Swapping side chains on a minibinder for a DUF721 protein

The starting design is an 80-residue, two-helix minibinder that lies against a mostly helical surface of a DUF721 domain-containing protein from an Elusimicrobiota bacterium.

Target: MINLLHTFFSKSTFLMKDFVKSADVLKKIFYNLGISENLTKLYFIWEEVVGPKLAKKIQLCGVKKDVLLVTVETPAHHHYLKLHKKDWLEKINKMCSKESEVVYNDIKVIRL

Starting binder: DEDEEESDELEELLREYYKMYSYLRRLLQILLNYIREVRKSGDPSDAPKIAQAEAGAEIARRRMARIARAYDEVARRKNQ

Here is the predicted structure of the unmutated complex.
């Protein structure tokens, strides 16, 4: 019914306002913890480049100088990383060049 | 026509919810990585930083759960 659709959009407005408030609180927490905006953007860029499902299996964990540090869930994921490493680095560097001077040269698998 | 228009509007809501959920998931991942890295040192003076990061993670989790429930509700309506 039309009333049900209006209910969904009313809920959506409230949920979006709550989301914005939560995002703002999290930004303040990041600032207080010293988590750089560049590192935050790098995590977003990683997921954009590899895709959300694969990013859960090949997770960005950090950076050491110009090397991206990741974990892999399985040997198959490690192999997949090796096949796509060059393409992923090119895409990541293209997206990062607008924000910083750092050029990443490798992606290395680490154990946590 | 009205059914098709409703379906498009519901699909747009699903896309917006997915974007909000994904954003919070990425922030949650960053906070969990931060906690892991800080704990490696074992420095007790870092306890307030860990506590703040954990509070942020909980905020992200709670909002993600609410968005996921809203997503499921819209998805069920779209599938009718």
């Amino acid at each position: 019914m039309i009333n049900l659709l209006h209910t969904f959009f009313s809920k959506s407005t409230f949920l979006m306002k709550d989301f914005v408030k939560s995002a703002d609180v999290l930004k303040k927490i990041f600032y207080n913890l010293g988590i750089s905006e560049n590192l935050t953007k790098l995590y977003f860029i990683w997921e954009e480049v590899v895709g959300p499902k694969l990013a859960k299996k090949i997770q960005l964990c950090g950076v050491k100088k110009d090397v991206l540090l990741v974990t892999v869930e399985t040997p198959a994921h490690h192999h997949y990383l090796k096949l796509h490493k060059k393409d992923w680095l090119e895409k990541i560097n293209k997206m990062c060049s607008k924000e910083s001077e750092v050029v990443y040269n490798d992606i290395k698998v680490i154990r946590l | 026509d009205e059914d098709e228009e409703e379906s498009d509007e519901l699909e747009e809501l699903l896309r917006e919810y997915y974007k909000m959920y994904s954003y919070l998931r990425r922030l949650l991942q960053i906070l969990l990585n931060y906690i892991r890295e800080v704990r490696k040192s074992g420095d007790p003076s870092d306890a307030p930083k860990i506590a703040q990061a954990e509070a942020g993670a909980e905020i992200a989790r709670r909002r993600m759960a609410r968005i996921a429930r809203a997503y499921d509700e819209v998805a069920r309506r779209k599938n009718q």

Helix 1 makes most of the contact, running from the target's Leu5 and Phe8, past Phe19, to Phe30 and Phe44. Helix 2 adds packing alongside it, plus salt bridges to target Lys11 and Asp18. All structures and effects here are computed predictions, with no binding measured. Each step starts from the best design so far, the baseline, and swaps always name binder residues.

1. E9T/Q52F/G56V/R77K. Glu9 rests on target Leu5 and Phe9, Gln52 on Ile29 and Leu33, and Arg77 on Leu4 and Phe8, while Gly56 grazes Leu26 and Ile29. The variant ranks far worse, with no reliable pose. Extra bulk at 52 and 56 may crowd the target helix, but no single swap can be blamed.

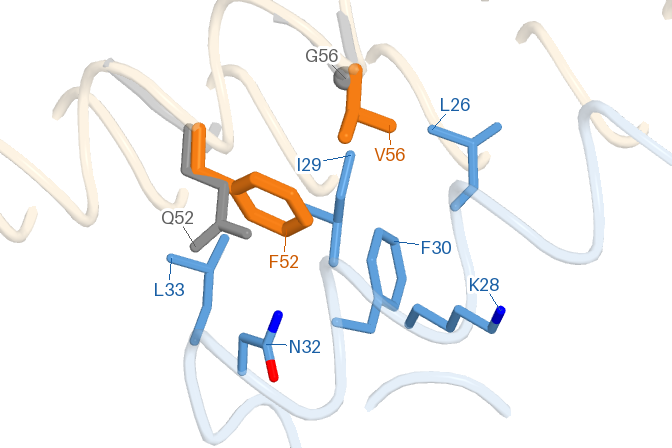
Q52F and G56V overlaid on the earlier pose near target Leu26, Ile29 and Leu33, with old side chains gray, new ones orange and target residues blue. In every panel, a dashed line is a polar contact in that particular model; the description keeps to bonds found in a majority of the models.

2. E6D/Q29D/Y34W/A55E. Tyr34 lies against target Leu33 and Ile35. Glu6 only brushes target Leu5, Gln29 skims target Gln59 and Leu60, and Ala55 has no lasting contact. This set is predicted to strengthen binding and becomes the baseline. Trp34 covers the same hydrophobic pair with a larger ring, a plausible source of the gain, while Asp6 and Ala53 settle on target Leu5 and Leu33, respectively. Asp29 lands near the like-charged target Glu47, so it may just be a passenger.

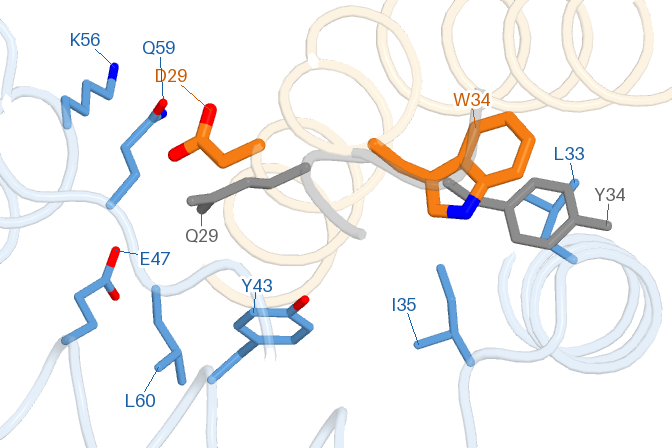
Y34W and Q29D with target Leu33, Ile35, Glu47 and Gln59.

3. A53P replaces the helix 2 alanine now touching target Leu33. The swap is predicted to be strongly deleterious, and the binder cannot be placed with confidence. Proline lacks the backbone NH that a helix needs, so distortion is the likely cause.

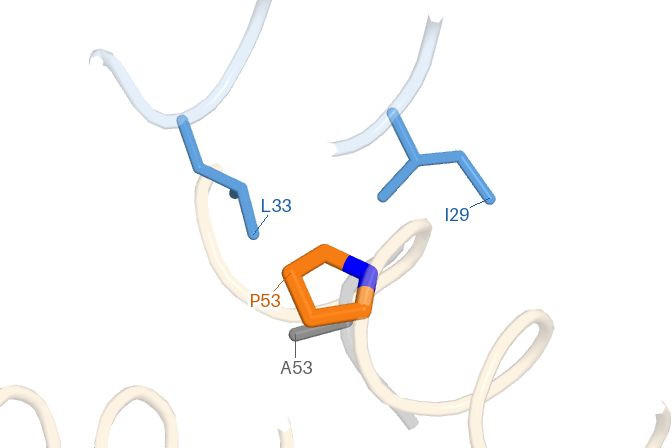
A53P overlaid on the earlier pose beside target Ile29 and Leu33.

4. L31F changes a helix 1 leucine that meets target Phe30. It ranks far worse and yields no trustworthy pose. Both side chains are hydrophobic, so the trouble is probably shape: a rigid ring may not fit where leucine does.

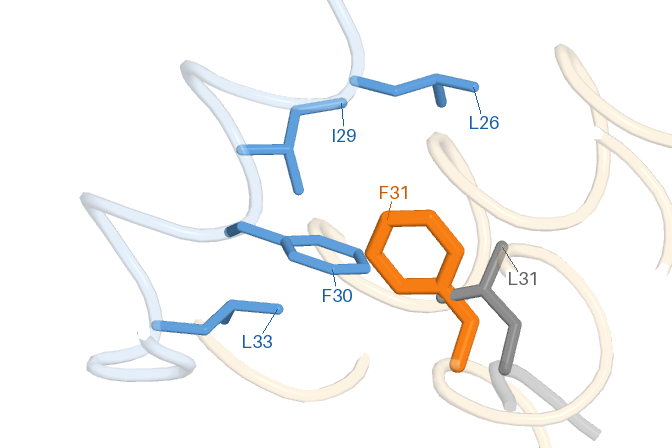
L31F with target Leu26, Ile29, Phe30 and Leu33.

5. K40R/I67W/E73A/R77E. Lys40 touches target Leu112, Ile67 touches Leu15, Glu73 pairs with Lys11, and Arg77 lies over Leu4 and Phe8. Together the swaps are predicted to weaken binding. Arg40 and Glu77 keep the old packing and Trp67 also reaches target Phe19, but Ala73 gives up the salt bridge. That loss, or the tryptophan's bulk, could be responsible.

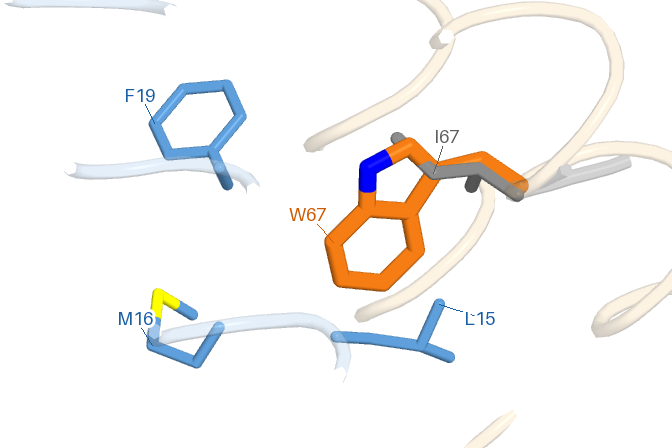
I67W with target Leu15, Met16 and Phe19.

6. E37L/A53I. Glu37 contacts target Leu112, and Ala53 target Leu33. The pair is predicted to be neutral, so the baseline stays. Leu37 adds target Cys61 and Ile53 keeps Leu33, but binder Trp34 trades target Leu33 for Leu39, and binder Gln52 leaves Ile29. Packing seems to be rearranged without net gain.

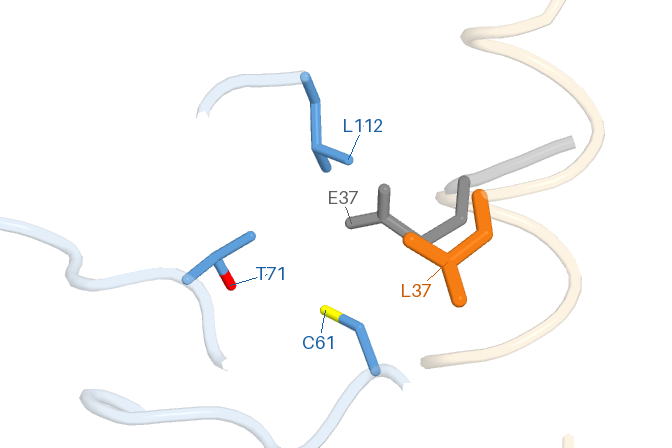
E37L with target Cys61, Thr71 and Leu112.

7. Y23R/A53L. Tyr23 sits against target Phe19 and Phe44, and Ala53 against target Leu33. The result ranks far worse, without a dependable pose to inspect. Since isoleucine is tolerated at 53 in step 6, the likelier culprit is a charge placed between two phenylalanines, although leucine is not cleared.

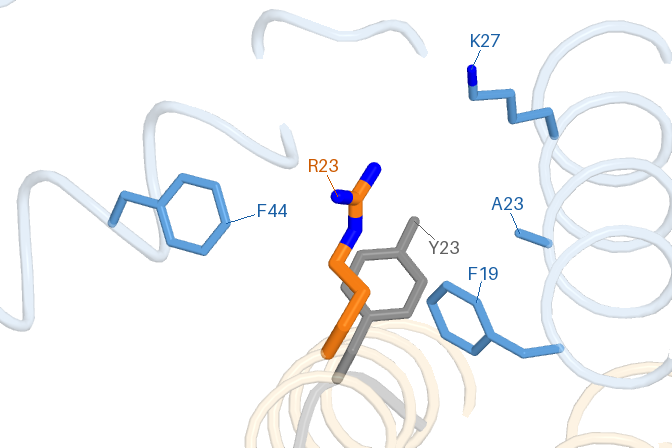
Y23R with target Phe19, Ala23, Lys27 and Phe44.

8. E9H alters an early helix 1 residue that touches target Phe9 in this baseline. The ranking hardly moves, and the swap is not kept. His9 leans on target Leu5 instead, suggesting that this edge position does not need glutamate.

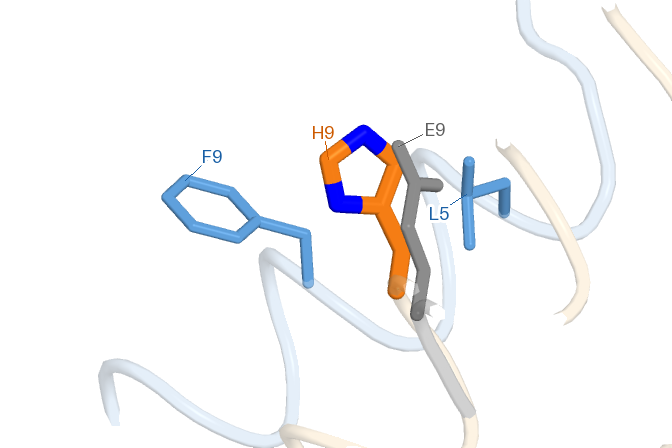
E9H with target Leu5 and Phe9.

9. L27V/D29W. Leu27 nestles among target Leu26, Phe30 and Phe44, while Asp29 is close to target Glu47. The combination is predicted to be deleterious. Trp29 removes the repulsion and spreads over target Tyr43, Gln59, Cys61 and Leu112. However, both Val27 and binder Tyr23 lose target Phe44, and binder Arg26 loses its bridge to Glu48. New contact at the rim apparently cannot pay for a looser center.

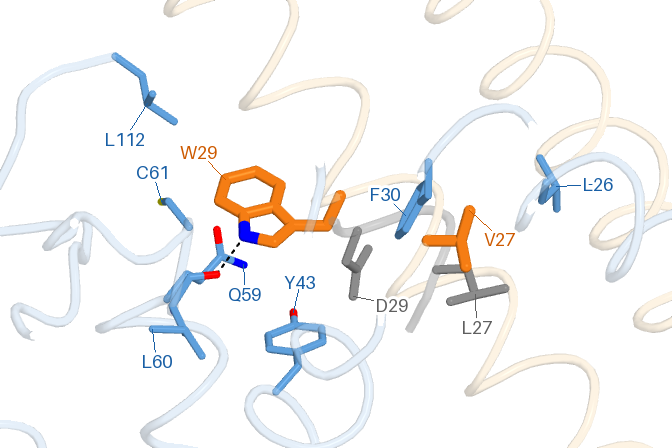
D29W and L27V with target Leu26, Phe30, Tyr43, Gln59 and Cys61.

10. K40R/I59V. Lys40 rests on target Leu112, and Ile59 on helix 2 only grazes target Ser22 and Val25. This one ranks better and is carried forward. Val59 sits against target Ser22 and binder Arg63 gains target Phe19, while Arg40 has no persistent contact. The smaller valine may let helix 2 seat more closely, though neither swap is tested alone.

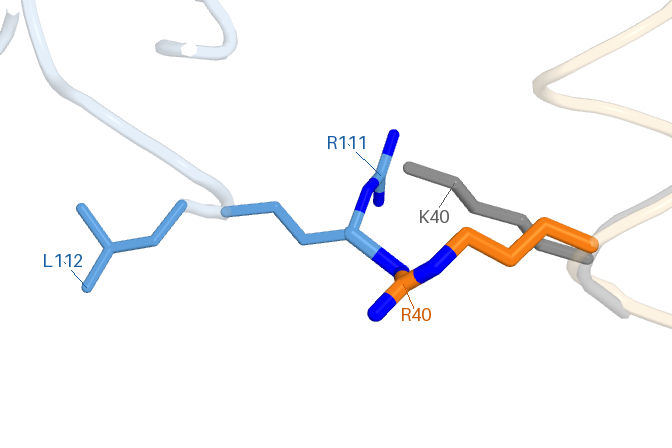
K40R with target Arg111 and Leu112.

11. L10F/Y17E/L27M/R36Q. Along helix 1, Leu10 touches target Leu5 and Phe8, Tyr17 touches Ser12 and Leu15, Leu27 touches Leu26, Phe30 and Phe44, and Arg36 hydrogen-bonds to Gln59. Predicted binding weakens sharply. Met27 keeps its partners, but Phe10 loses target Leu5, Glu17 loses Ser12, and Gln36 lets go entirely. These losses may add up, and a carboxylate against target Leu15 is probably costly too.

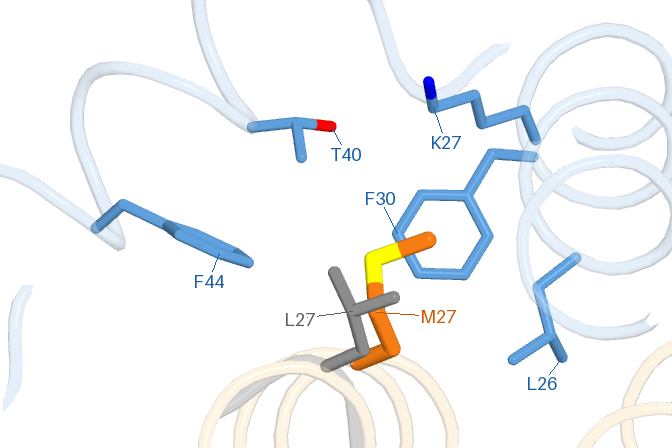
L27M with target Leu26, Phe30 and Phe44.

12. R66Q/A70E. On helix 2, Arg66 forms a salt bridge with target Asp18, and Ala70 scarcely reaches target Leu15. The variant ranks level with the baseline and is set aside. Gln66 hydrogen-bonds to Asp18, Glu70 pairs with target Lys11, and both contact Leu15. Neither position 66 nor binder Arg63 now forms a salt bridge to Asp18, so gains and losses plausibly cancel.

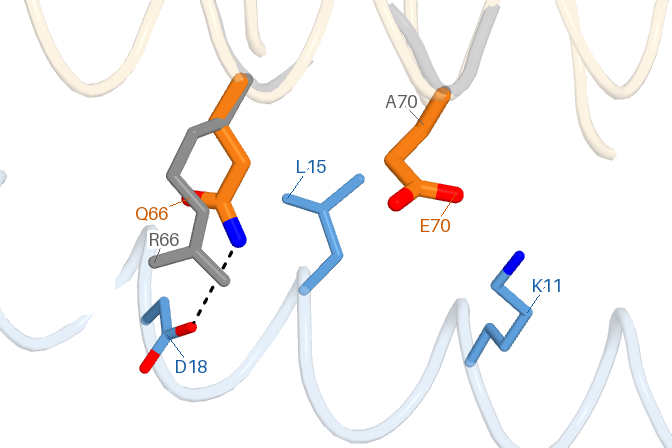
R66Q and A70E with target Lys11, Leu15 and Asp18.

13. L13Q/I30Y. Leu13 lies on target Phe8 and Ser12, and Ile30 is surrounded by target Phe30, Ile35, Tyr43 and Phe44. The pair ranks far worse. Tyr30 gains hydrogen bonds with target Gln59 and Leu60 but loses Phe44. Gln13 disengages, and binder Leu10 also comes off target Leu5 and Phe8. The new polar bonds seem a poor exchange for hydrophobic packing at two sites.

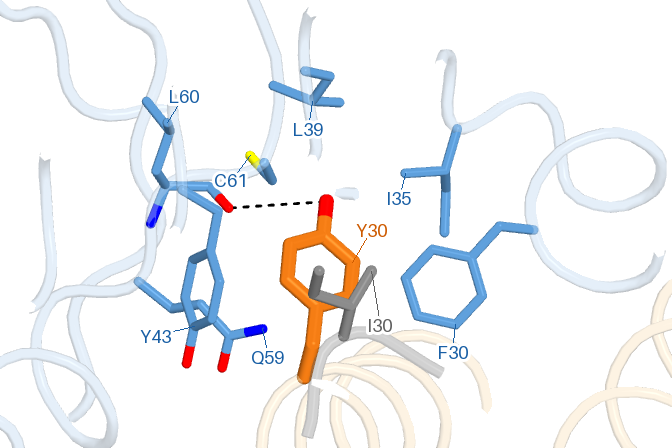
I30Y with target Phe30, Ile35, Tyr43, Gln59 and Leu60.

14. N33I. The binder's Asn33 makes only glancing contact with the target strand of Gln59, Leu60 and Cys61. The swap is predicted to be beneficial and joins the baseline. Ile33 fits against Gln59 and Cys61, and binder Ile30 regains target Thr40. Here one swap earns the credit, probably because a nonpolar side chain fills space that asparagine leaves open.

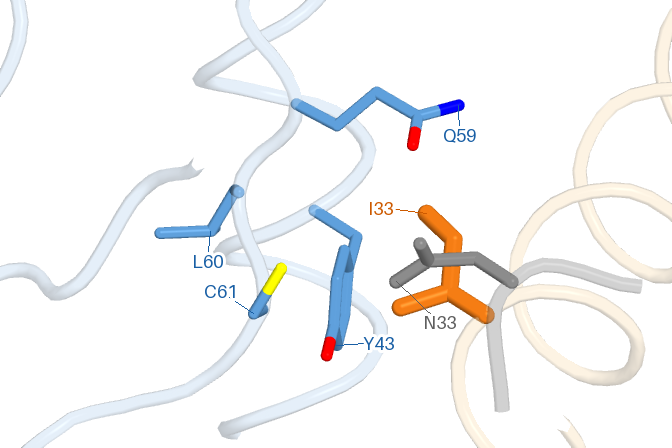
N33I with target Tyr43, Gln59, Leu60 and Cys61.

15. Y23H/E37Q/R40Q/R63I. Tyr23 touches target Phe19 and Phe44. Glu37 contacts target Cys61 and pairs with Arg111, which binder Arg40 also abuts. Arg63 lies on target Phe19, with a salt bridge to Asp18 and a hydrogen bond to Ser22. The set ranks worse. His23 keeps both rings, and Gln37 and Gln40 hydrogen-bond to the target backbone, but Ile63 hardly reaches its neighbors. Losing Arg63 is the most visible explanation, though the more polar histidine may contribute.

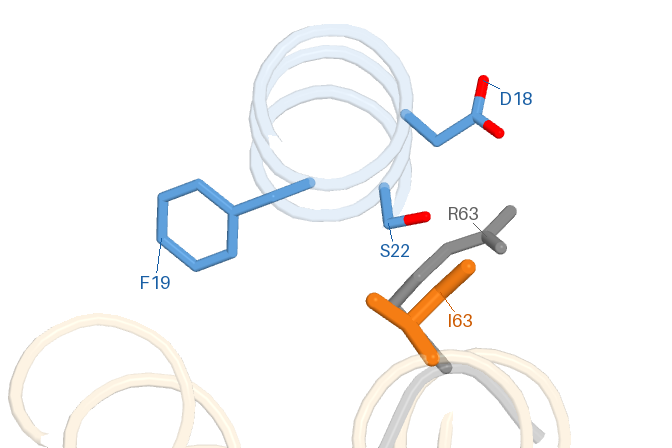
R63I with target Asp18, Phe19 and Ser22.

16. E16Q/R77A. Glu16 rests on target Met16, and Arg77 on target Leu4 and Phe8. The predicted effect is neutral, leaving the baseline in place. Gln16 still meets Met16 and Ala77 keeps only Phe8, so neither charge appears essential.

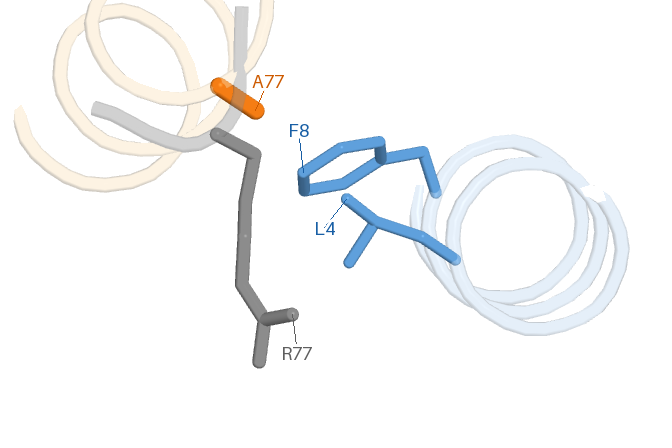
R77A with target Leu4 and Phe8.

17. R26N/K49Y. Arg26 lies across target Phe44 and forms salt bridges with Glu47 and Glu48, while Lys49 touches target Leu33. These swaps are predicted to weaken binding greatly. Tyr49 keeps Leu33, but Asn26 retains only Phe44, and binder Arg25 also loses its bridge to Glu47. Leaving that acidic patch unpaired is the likely reason.

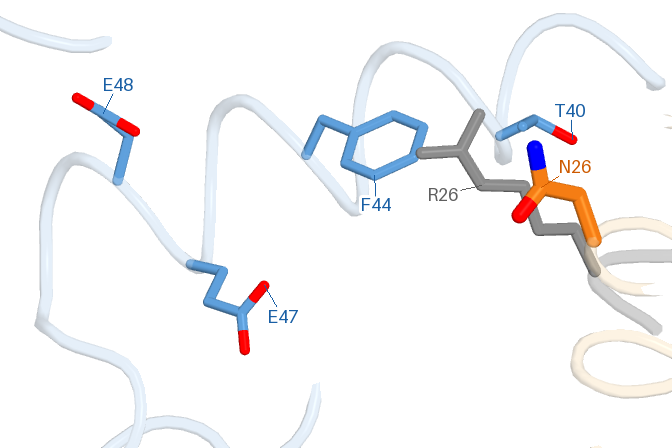
R26N with target Thr40, Phe44, Glu47 and Glu48.

The best design is the one from step 14. It carries E6D/Q29D/N33I/Y34W/K40R/A55E/I59V, ranks far better than the start, and has a confidently predicted interface.

Final binder: DEDEEDSDELEELLREYYKMYSYLRRLLDILLIWIREVRRSGDPSDAPKIAQAEEGAEVARRRMARIARAYDEVARRKNQ

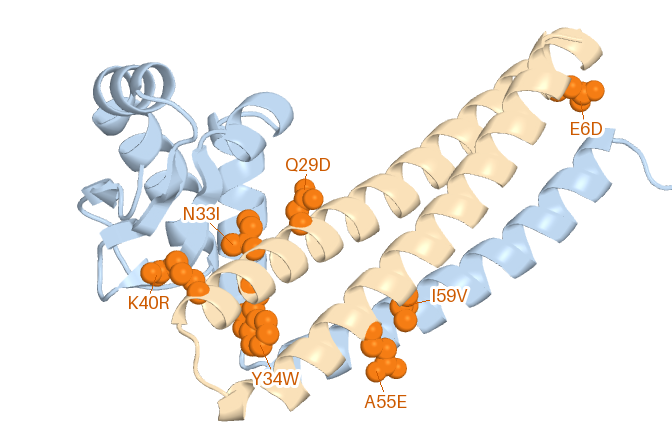
The final complex, with the target pale blue, the binder pale orange and side chains that differ from the start as orange spheres.

For this target, the predictions favor a closely fitted hydrophobic face on helix 1. That means an aromatic residue at 23 against target Phe19 and Phe44, and aliphatic Leu27, Ile30 and Leu31 around target Phe30. Binder Leu10, Leu13 and Tyr17 extend the face along the target's N-terminal stretch. At the other end, isoleucine at 33 is the only gain shown by a single swap, while Trp34 and Val59 arrive in favorable groups.

Around that face, the predictions favor long positive side chains at the target's acids: Arg25 and Arg26 toward the Glu47 and Glu48 patch, and Arg63 toward Asp18. Binder positions 9, 16, 66 and 77 look more forgiving. The clearest things to avoid are proline at 53 and phenylalanine at 31. Grouped swaps also argue against polar or charged residues in the hydrophobic face, added bulk at 52 and 56 together, and buying rim contacts at the expense of packing on target Phe44.